The target is the bacterial ferric uptake regulation protein, which controls genes in response to iron.

Target sequence: MKRRNTPAKQAVLNILHGSGKALNQEDIEQAVKGRMDRVTVYRILNSFCEDGYVHKILSDDGKHYFALCTSCEEKKHYHNHFHFRCLKCQKVECLKEEVAVKVPAGYQLQNVNCLLTGYCQACA

Starting binder, a nanobody: QVQLVESGGGPVEAGGSLRLSCAASGRTLGLVSLAWFRQAPGKEREFLSVLFMIINRISIADSVKGRFTMSRDPAKITVYLQMNGLKPEDTAVYYCAAYSEFISPYDVRAEDVDDWGQGTQVTVSS

Predicted structure:
């Protein structure tokens, strides 16, 4: 896979990088207001999620949040996505720890997406 | 066009260490990733490590994990390859490579490289 870098793609990555935390789509739309519409933001985010540059996180408030994929394991991208969100500073990190997940016989596990919430080392 | 200049190669005894550097210049604003490859005599170029610039993510090939590490200079577009526990099998020309398009972080290929450095020879004696 080889995808053209465009000013729109760069703007979305810069916003996620500069924020240092997970952002929902509305946050990203506000940051790029006047530069691209919400359909373009949606397509860019989904493309980066498919390619492994960005993680989509379903939060306990029912909203999807997006964060840069800086430390996720390559081989486990589609199987083990364990993220930690600090409730104080709102930083999101990919956990390097693996947790065994068991499913009933006859089930085939494709992906695990787990959001852990609490207080990071700096905020604890 | 991104210009890449490798340095730090040379002869080394088995078990030794070397630190390679690659300085990028030219049209670097479009630069997406910088990578290290190597090519032993009679073999194809082998991926070693990659830095994805904007997301600040480094991946290292399994074959050298634990012995080689990649890092970057915070002040310049310069990357390093620290090579420890060198073996005669590590003898190769080591290349810096630049990607100016987004590539898969799970399948880093030599054929997708936009600009290559000239290479620096590493020779590991037994």
């Amino acid at each position: 896979m080889k995808r053209r870098n465009t000013p729109a793609k760069q703007a979305v990555l810069n916003i996620l990088h500069g924020s240092g935390k997970a952002l929902n789509q509305e946050d990203i739309e506000q940051a790029v207001k006047g530069r691209m519409d919400r359909v373009t933001v949606y397509r860019i985010l989904n493309s980066f999620c498919e390619d492994g540059y960005v993680h989509k996180i379903l939060s306990d408030d029912g909203k999807h949040y997006f964060a840069l994929c800086t430390s996720c394991e390559e081989k486990k991208h589609y199987h083990n996505h364990f993220h930690f969100r600090c409730l104080k500073c709102q930083k999101v990190e990919c956990l390097k720890e693996e947790v065994a997940v068991k499913v009933p016989a006859g089930y085939q596990l494709q992906n695990v997406n787990c959001l852990l919430t609490g207080y990071c080392q700096a905020c604890a | 066009q991104v210009q890449l200049v490798e340095s730090g190669g040379g002869p080394v005894e088995a078990g030794g260490s070397l630190r390679l550097s690659c300085a990028a210049s030219g049209r670097t604003l479009g630069l997406v990733s910088l990578a290290w490859f190597r090519q032993a005599p009679g073999k194809e170029r082998e991926f070693l490590s990659v830095l994805f610039m904007i997301i600040n993510r480094i991946s290292i090939a399994d074959s050298v994990k634990g012995r080689f590490t990649m890092s970057r200079d915070p002040a310049k577009i310069t990357v390093y390859l620290q090579m420890n526990g060198l073996k005669p099998e590590d003898t190769a020309v080591y290349y810096c490579a630049a990607y100016s398009e987004f590539i898969s972080p799970y399948d880093v290929r030599a054929e997708d490289v936009d600009d290559w450095g000239q290479g620096t020879q590493v020779t590991v004696s037994s």

The site spans the target's N-terminal loop (M1 to N5), a helical face from K9 to H17, the stretch from F48 to Y53, and L68 with the loop after it. Numbering is sequential along each chain, not an antibody scheme. All structures and binding effects here come from computation, not experiment.

Each step mutates the parent sequence, meaning the best design so far. Mutated residues are always the binder's, and the residues they touch are the target's.

We begin with F52→V + D112→Q. F52 in CDR2 rests against the target's Y53, while D112 in CDR3 lies against K2 and hydrogen bonds to it through the backbone. The predicted consequence is impaired binding, and the variant has no reliable placement. Losing an aromatic ring, or a negative charge beside a lysine, could be responsible.

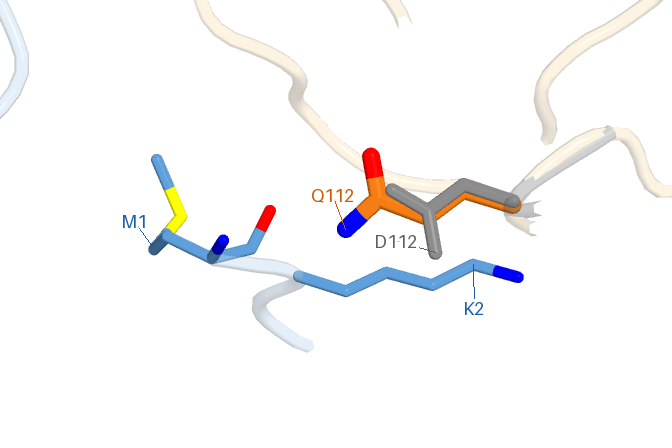
D112→Q near target M1 and K2, overlaid on the parent's pose, with the old side chain gray, the new one orange and target residues blue. The close-ups each come from a single predicted structure, whose polar contacts are dashed; the discussion ignores those that don't recur across predictions.

Next comes I55→L + R57→P + F102→Y. I55 touches Y53 and L68, and R57 hydrogen bonds to the backbone of G52 and C69. F102 pairs backbones with R3 and nestles among N5, K9, L13, F48 and Y53. The model reports weaker binding, with no trustworthy pose. Proline cannot supply arginine's hydrogen bonds, and tyrosine's hydroxyl may sit poorly in a partly hydrophobic pocket.

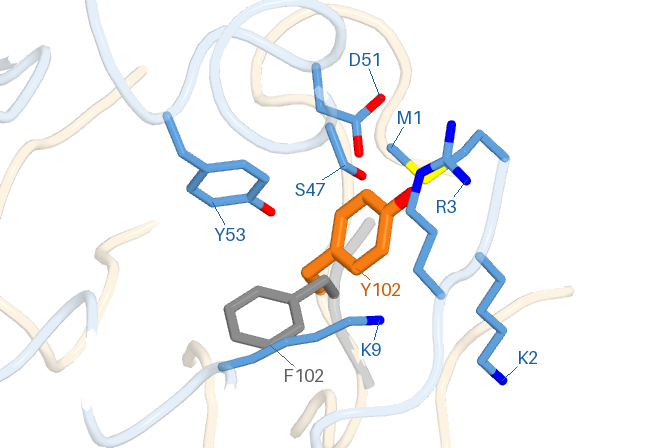
F102→Y overlaid on the parent's pose, near target R3, K9 and Y53.

E101→K + F102→Y + D112→I alters the pocket residue and two acids that touch the target's K2, E101 through a salt bridge. Against the parent sequence, this variant is predicted to bind more weakly. Its position is unresolved, but removing both acids and adding a lysine plausibly repels K2.

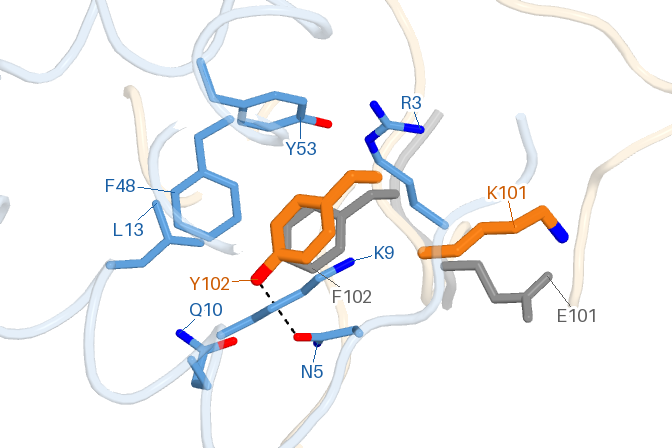
F102→Y + E101→K with target R3, N5, L13, F48 and Y53.

F52→W + S104→D + P105→D enlarges the ring against Y53, replaces a serine that grazes M1, and removes a proline lying on D51, G52 and Y53. The variant is expected to fall short of the parent sequence. No dependable complex emerges, perhaps because the new acids would approach the target's D51.

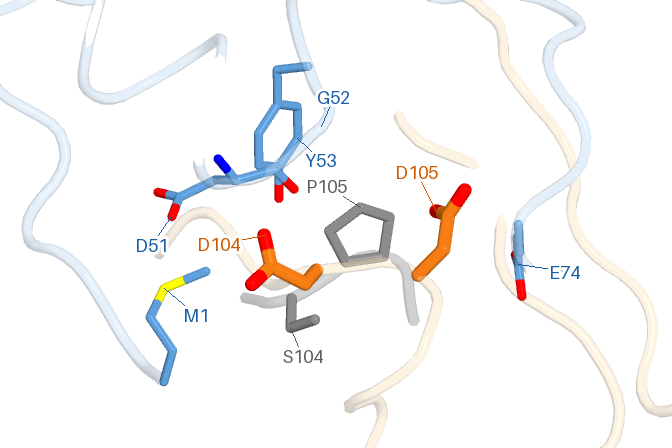
P105→D + S104→D overlaid on the parent's pose, near target M1, D51 and Y53.

F102→V + D114→Y changes the pocket ring and an aspartate that forms a salt bridge with K2. The pair produces a predicted loss in binding and leaves the pose uncertain. Valine probably underfills the pocket, and tyrosine cannot pair charges with K2.

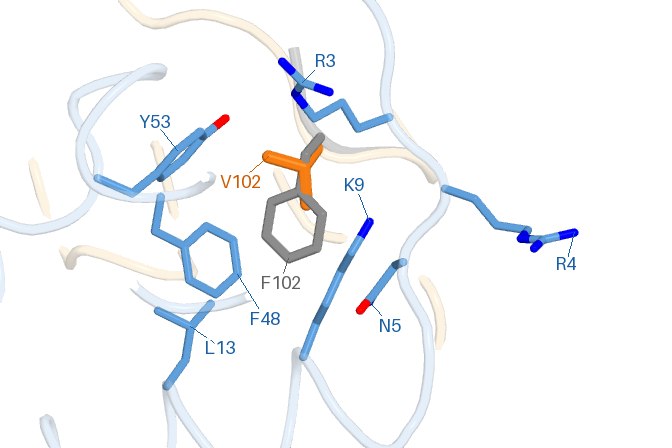
F102→V overlaid on the parent's pose, with target L13, F48 and Y53.

The binder is now changed by F52→M + I54→S, at residues touching Y53 and L13 respectively. What follows is a computed weakening, without a credible pose. Serine likely covers the target's leucine poorly, though the lost ring may also matter.

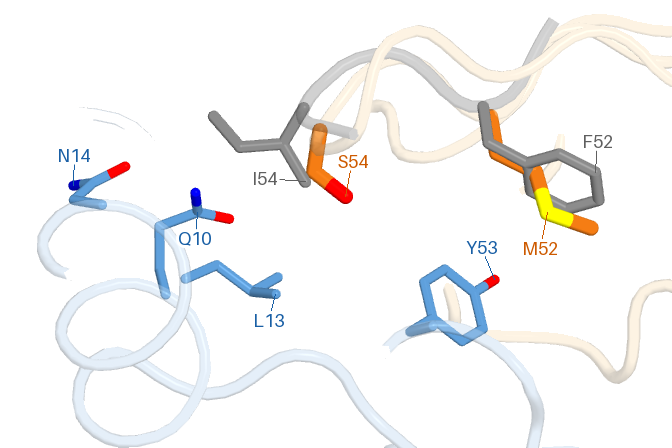
I54→S + F52→M with target Q10, L13, N14 and Y53.

In S33→A + I55→L + F102→W, the CDR1 serine has no lasting contact, I55 touches Y53 and L68, and F102 occupies the pocket. The model gives greatly improved binding, and this becomes the parent sequence. W102 keeps the backbone pairing and most pocket contacts, and hydrogen bonds to N5, as does the binder's G30 backbone. L55 keeps only Y53, and A33 stays clear of the target. Better anchoring of N5 may help, but no single mutation can be credited.

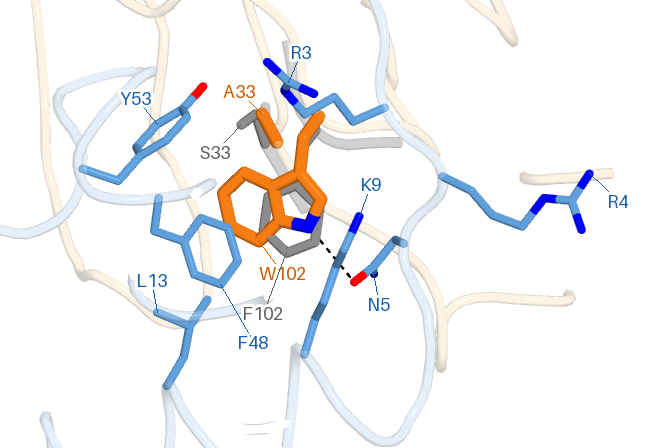
F102→W + S33→A with target R3, N5, L13, F48 and Y53.

I103→W + D112→Q replaces residues whose backbones hydrogen bond to Y53 and K2 respectively. Compared with the new parent sequence, predicted binding is far weaker, and no pose is convincing. A second tryptophan may crowd the loop, although D112→Q has now appeared in two losing variants.

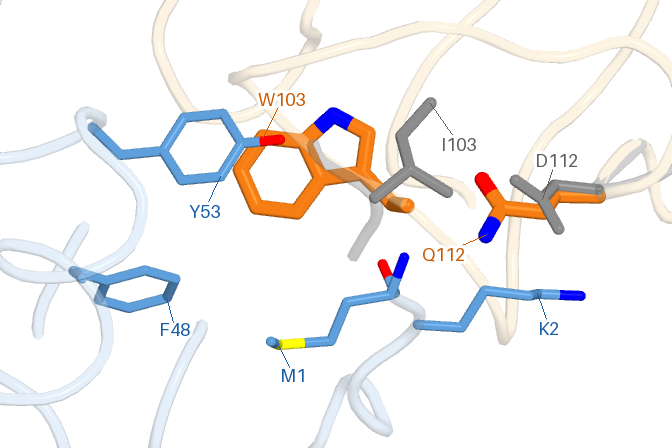
I103→W + D112→Q overlaid on the parent's pose, with target K2, F48 and Y53.

Y106→P + D112→E removes a ring now lying against E74 and K75 and lengthens the acid beside K2. The variant is expected to fall far short, and cannot be placed reliably. Since the charge is preserved, distortion of CDR3 by proline is one reasonable suspect.

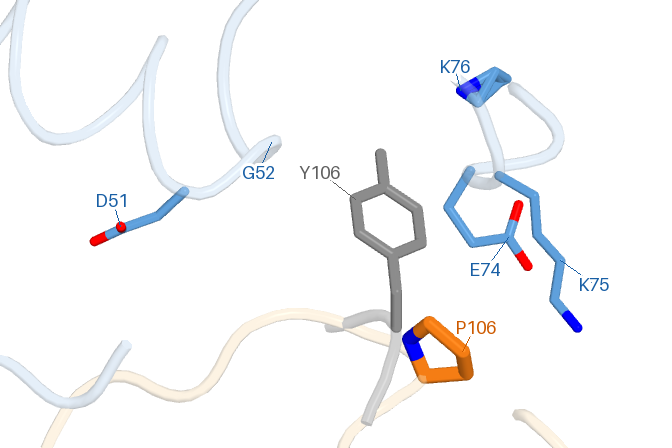
Y106→P with target D51, G52, E74 and K75.

R57→L + S100→F + D107→L replaces an arginine bonded to the G52 backbone, a serine brushing N5, and an aspartate without a steady partner. Together they produce a large predicted loss and no settled pose. Leucine cannot replace arginine's bond, and phenylalanine may crowd N5.

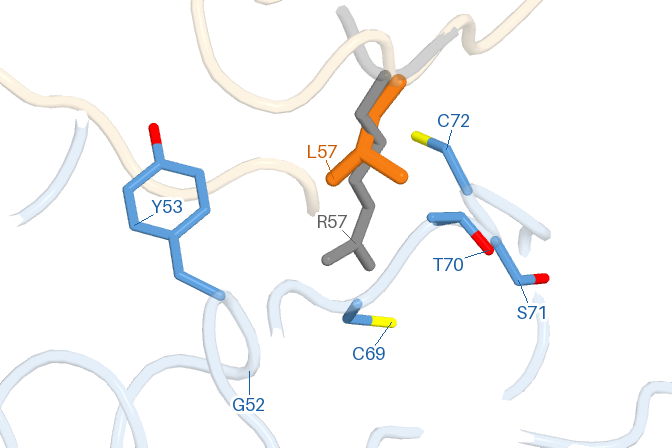
R57→L with target G52, Y53, C69 and T70.

F52→L + R57→I + S104→F alters the ring on Y53, the same arginine, and a serine skimming M1 and Y53. The computed result is a severe impairment, with the binding mode undetermined. Every F52 replacement so far has lost, but always alongside other mutations, so the ring's importance is only an inference.

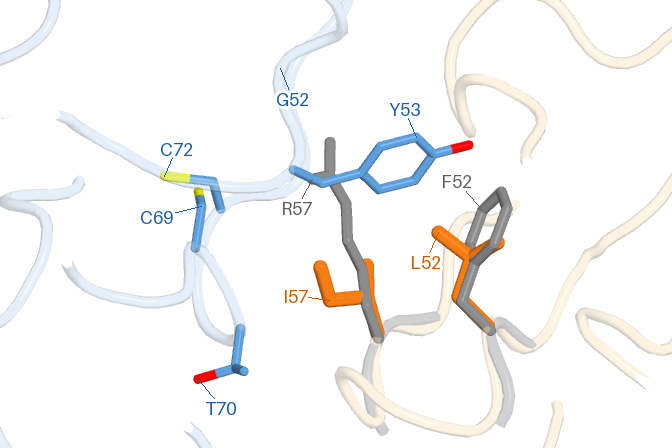
R57→I + F52→L overlaid on the parent's pose, with target G52, Y53 and C69.

W102→F + S104→W + Y106→L restores the original pocket residue, enlarges the serine near M1, and replaces the ring on E74 and K75. The model returns much poorer binding and no secure pose. Tryptophan may not fit at 104, though this step cannot separate the causes.

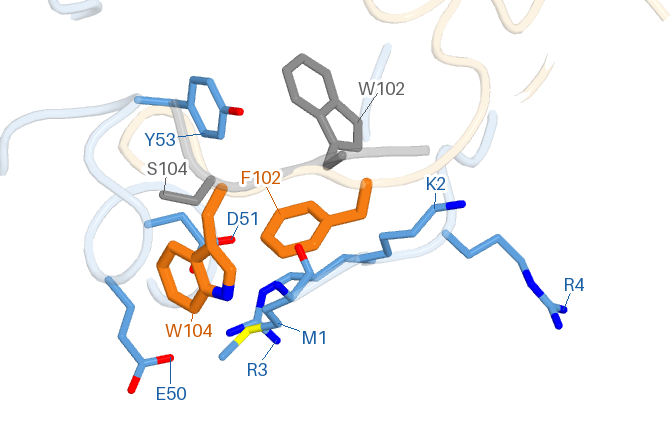
W102→F + S104→W overlaid on the parent's pose, with target M1, R3, D51 and Y53.

N56→D + D107→N involves an asparagine that grazes H17 and T70 and an aspartate with no lasting contact. The variant is predicted to bind more tightly and becomes the parent sequence. D56 only brushes H17, and N107 still has no partner, so the contacts do not explain the gain.

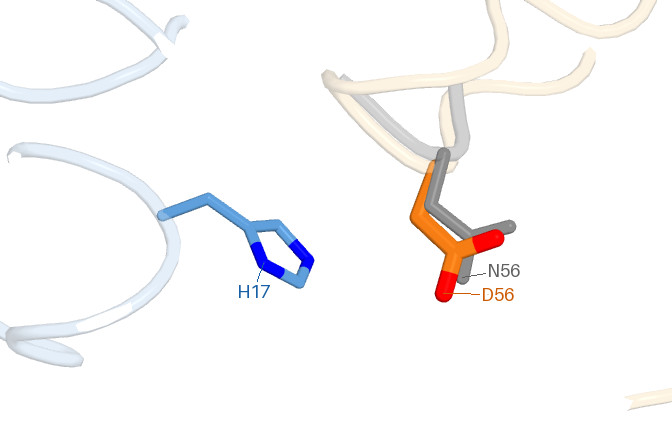
N56→D beside target H17.

W102→F + P105→V changes the tryptophan bonded to N5 and a proline now touching only Y53. This variant is expected to surpass the parent sequence, and replaces it. F102 gives up the N5 hydrogen bond but touches K9 again. V105 lies on D51, G52 and Y53 and pairs backbones with D51. Unlike proline, valine has a backbone NH to donate, which may explain the gain. The binder's I54 also reaches H17 and L55 reaches L68, while R57 loses its bond to G52.

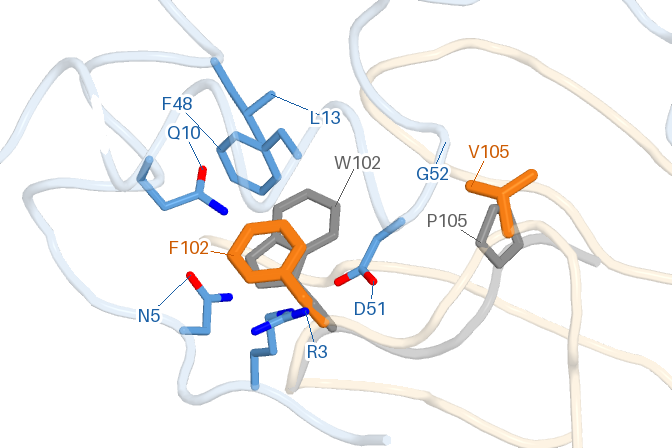
W102→F + P105→V with target N5, L13, F48, D51 and G52.

L55→I + V105→P + Y106→H changes the leucine on Y53 and L68, the valine bonded to D51, and a tyrosine now on D51 and G52. These produce a predicted loss in binding. I55 adds L13 and H106 moves to E74, while P105 keeps the packing but loses the backbone bond. This supports a role for that bond without isolating it.

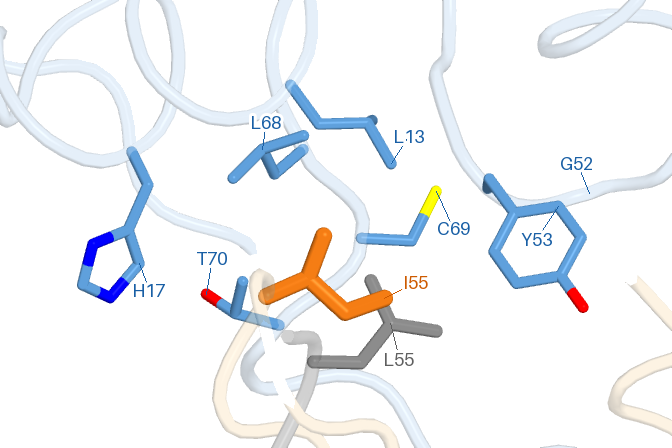
L55→I with target L13, Y53 and L68.

S104→Q + V105→N + D114→P changes a serine grazing M1 and D51, that same valine, and the aspartate paired with K2. A large impairment is predicted, and the pose shifts. Q104 bonds to the M1 backbone and N105 retains the D51 bond, but the packing at 105, the D114 salt bridge and the binder's F52 contact with Y53 disappear. Hydrogen bonds apparently cannot make up for those losses.

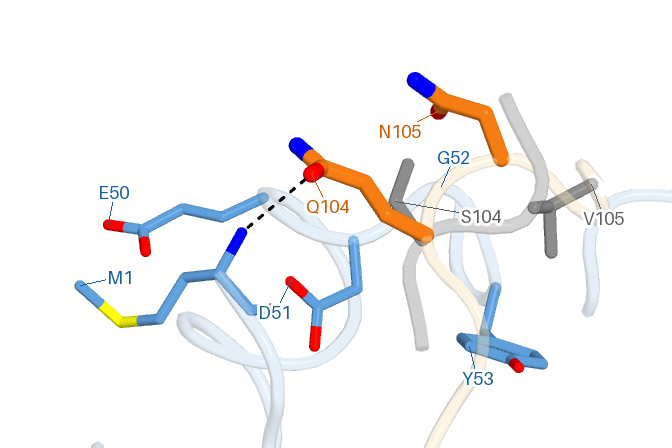
V105→N + S104→Q with target M1, D51, G52 and Y53.

S59→T + Y106→L changes a serine with no steady contact and the tyrosine on D51 and G52. The model shows essentially unaltered binding, so the parent sequence stays. T59 remains unengaged, L106 touches E74, and the binder's R57 bonds to the C72 backbone. A ring at 106 seems dispensable, which makes S104→W the likelier culprit in the earlier variant carrying Y106→L.

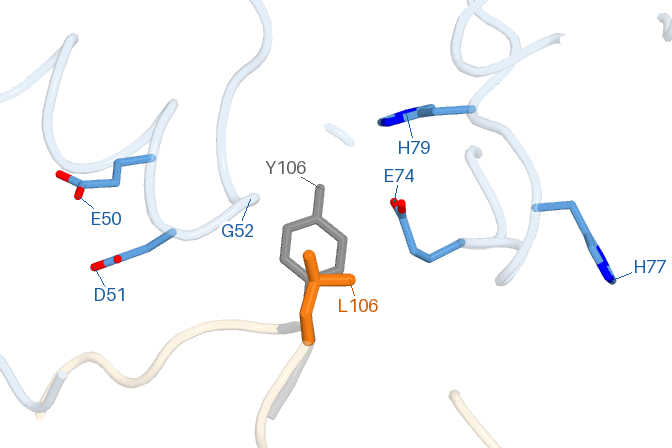
Y106→L with target D51, G52 and E74.

L55→V + D112→L shortens the side chain on Y53 and L68 and removes an acid beside K2. Against the parent sequence, predicted binding is weaker. Both positions keep their partners, but the binder's I54 loses H17 and S100 loses its bond to N5. The lost charge or a looser fit may be responsible; the contacts do not settle it.

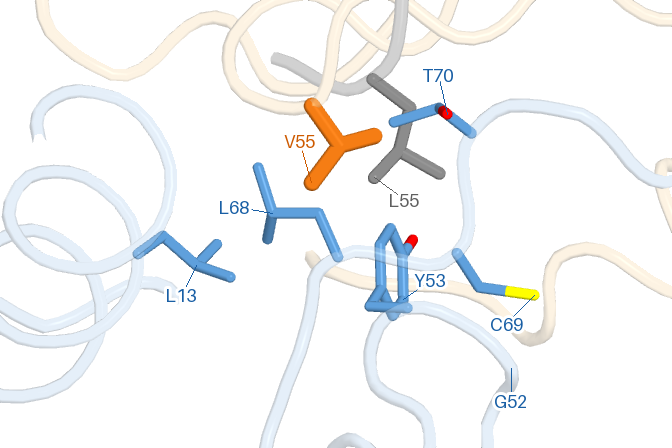
L55→V with target L13, Y53 and L68.

The best design carries S33→A + I55→L + N56→D + P105→V + D107→N. It is predicted to bind far better than the starting nanobody, with a confidently modelled interface.

Final sequence: QVQLVESGGGPVEAGGSLRLSCAASGRTLGLVALAWFRQAPGKEREFLSVLFMILDRISIADSVKGRFTMSRDPAKITVYLQMNGLKPEDTAVYYCAAYSEFISVYNVRAEDVDDWGQGTQVTVSS

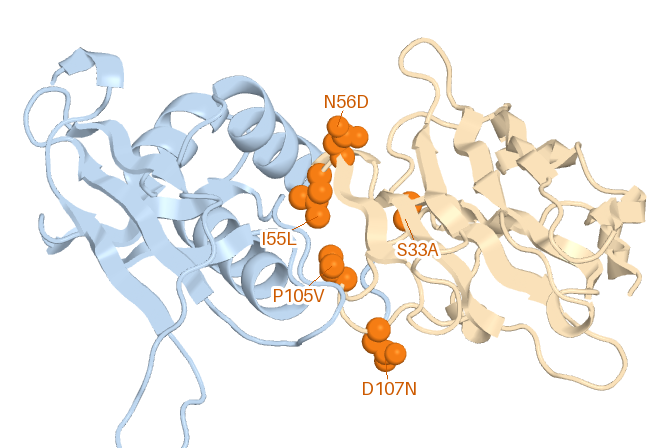
The final complex, with the target pale blue, the binder pale orange and side chains that differ from the start as orange spheres.

The predictions favor phenylalanine or tryptophan at binder position 102, filling the pocket by the target's L13, F48 and Y53. Around it they favor hydrophobic cover: binder V32, F52 and L55 on the target's Y53, with L55 also reaching L68 and I54 on L13 and H17. Position 105 appears to want both nonpolar packing and a free backbone NH for the target's D51, as valine provides. Acids at binder positions 101, 112 and 114 suit the target's K2, and binder R57 offers hydrogen bonds to backbone near C69.

The predictions argue against stripping those acids, replacing F52 or R57, shrinking the pocket residue, or putting bulky side chains at 100, 103 or 104, while 106 seems to tolerate leucine. Because every step combined mutations, these are patterns across variants rather than isolated effects.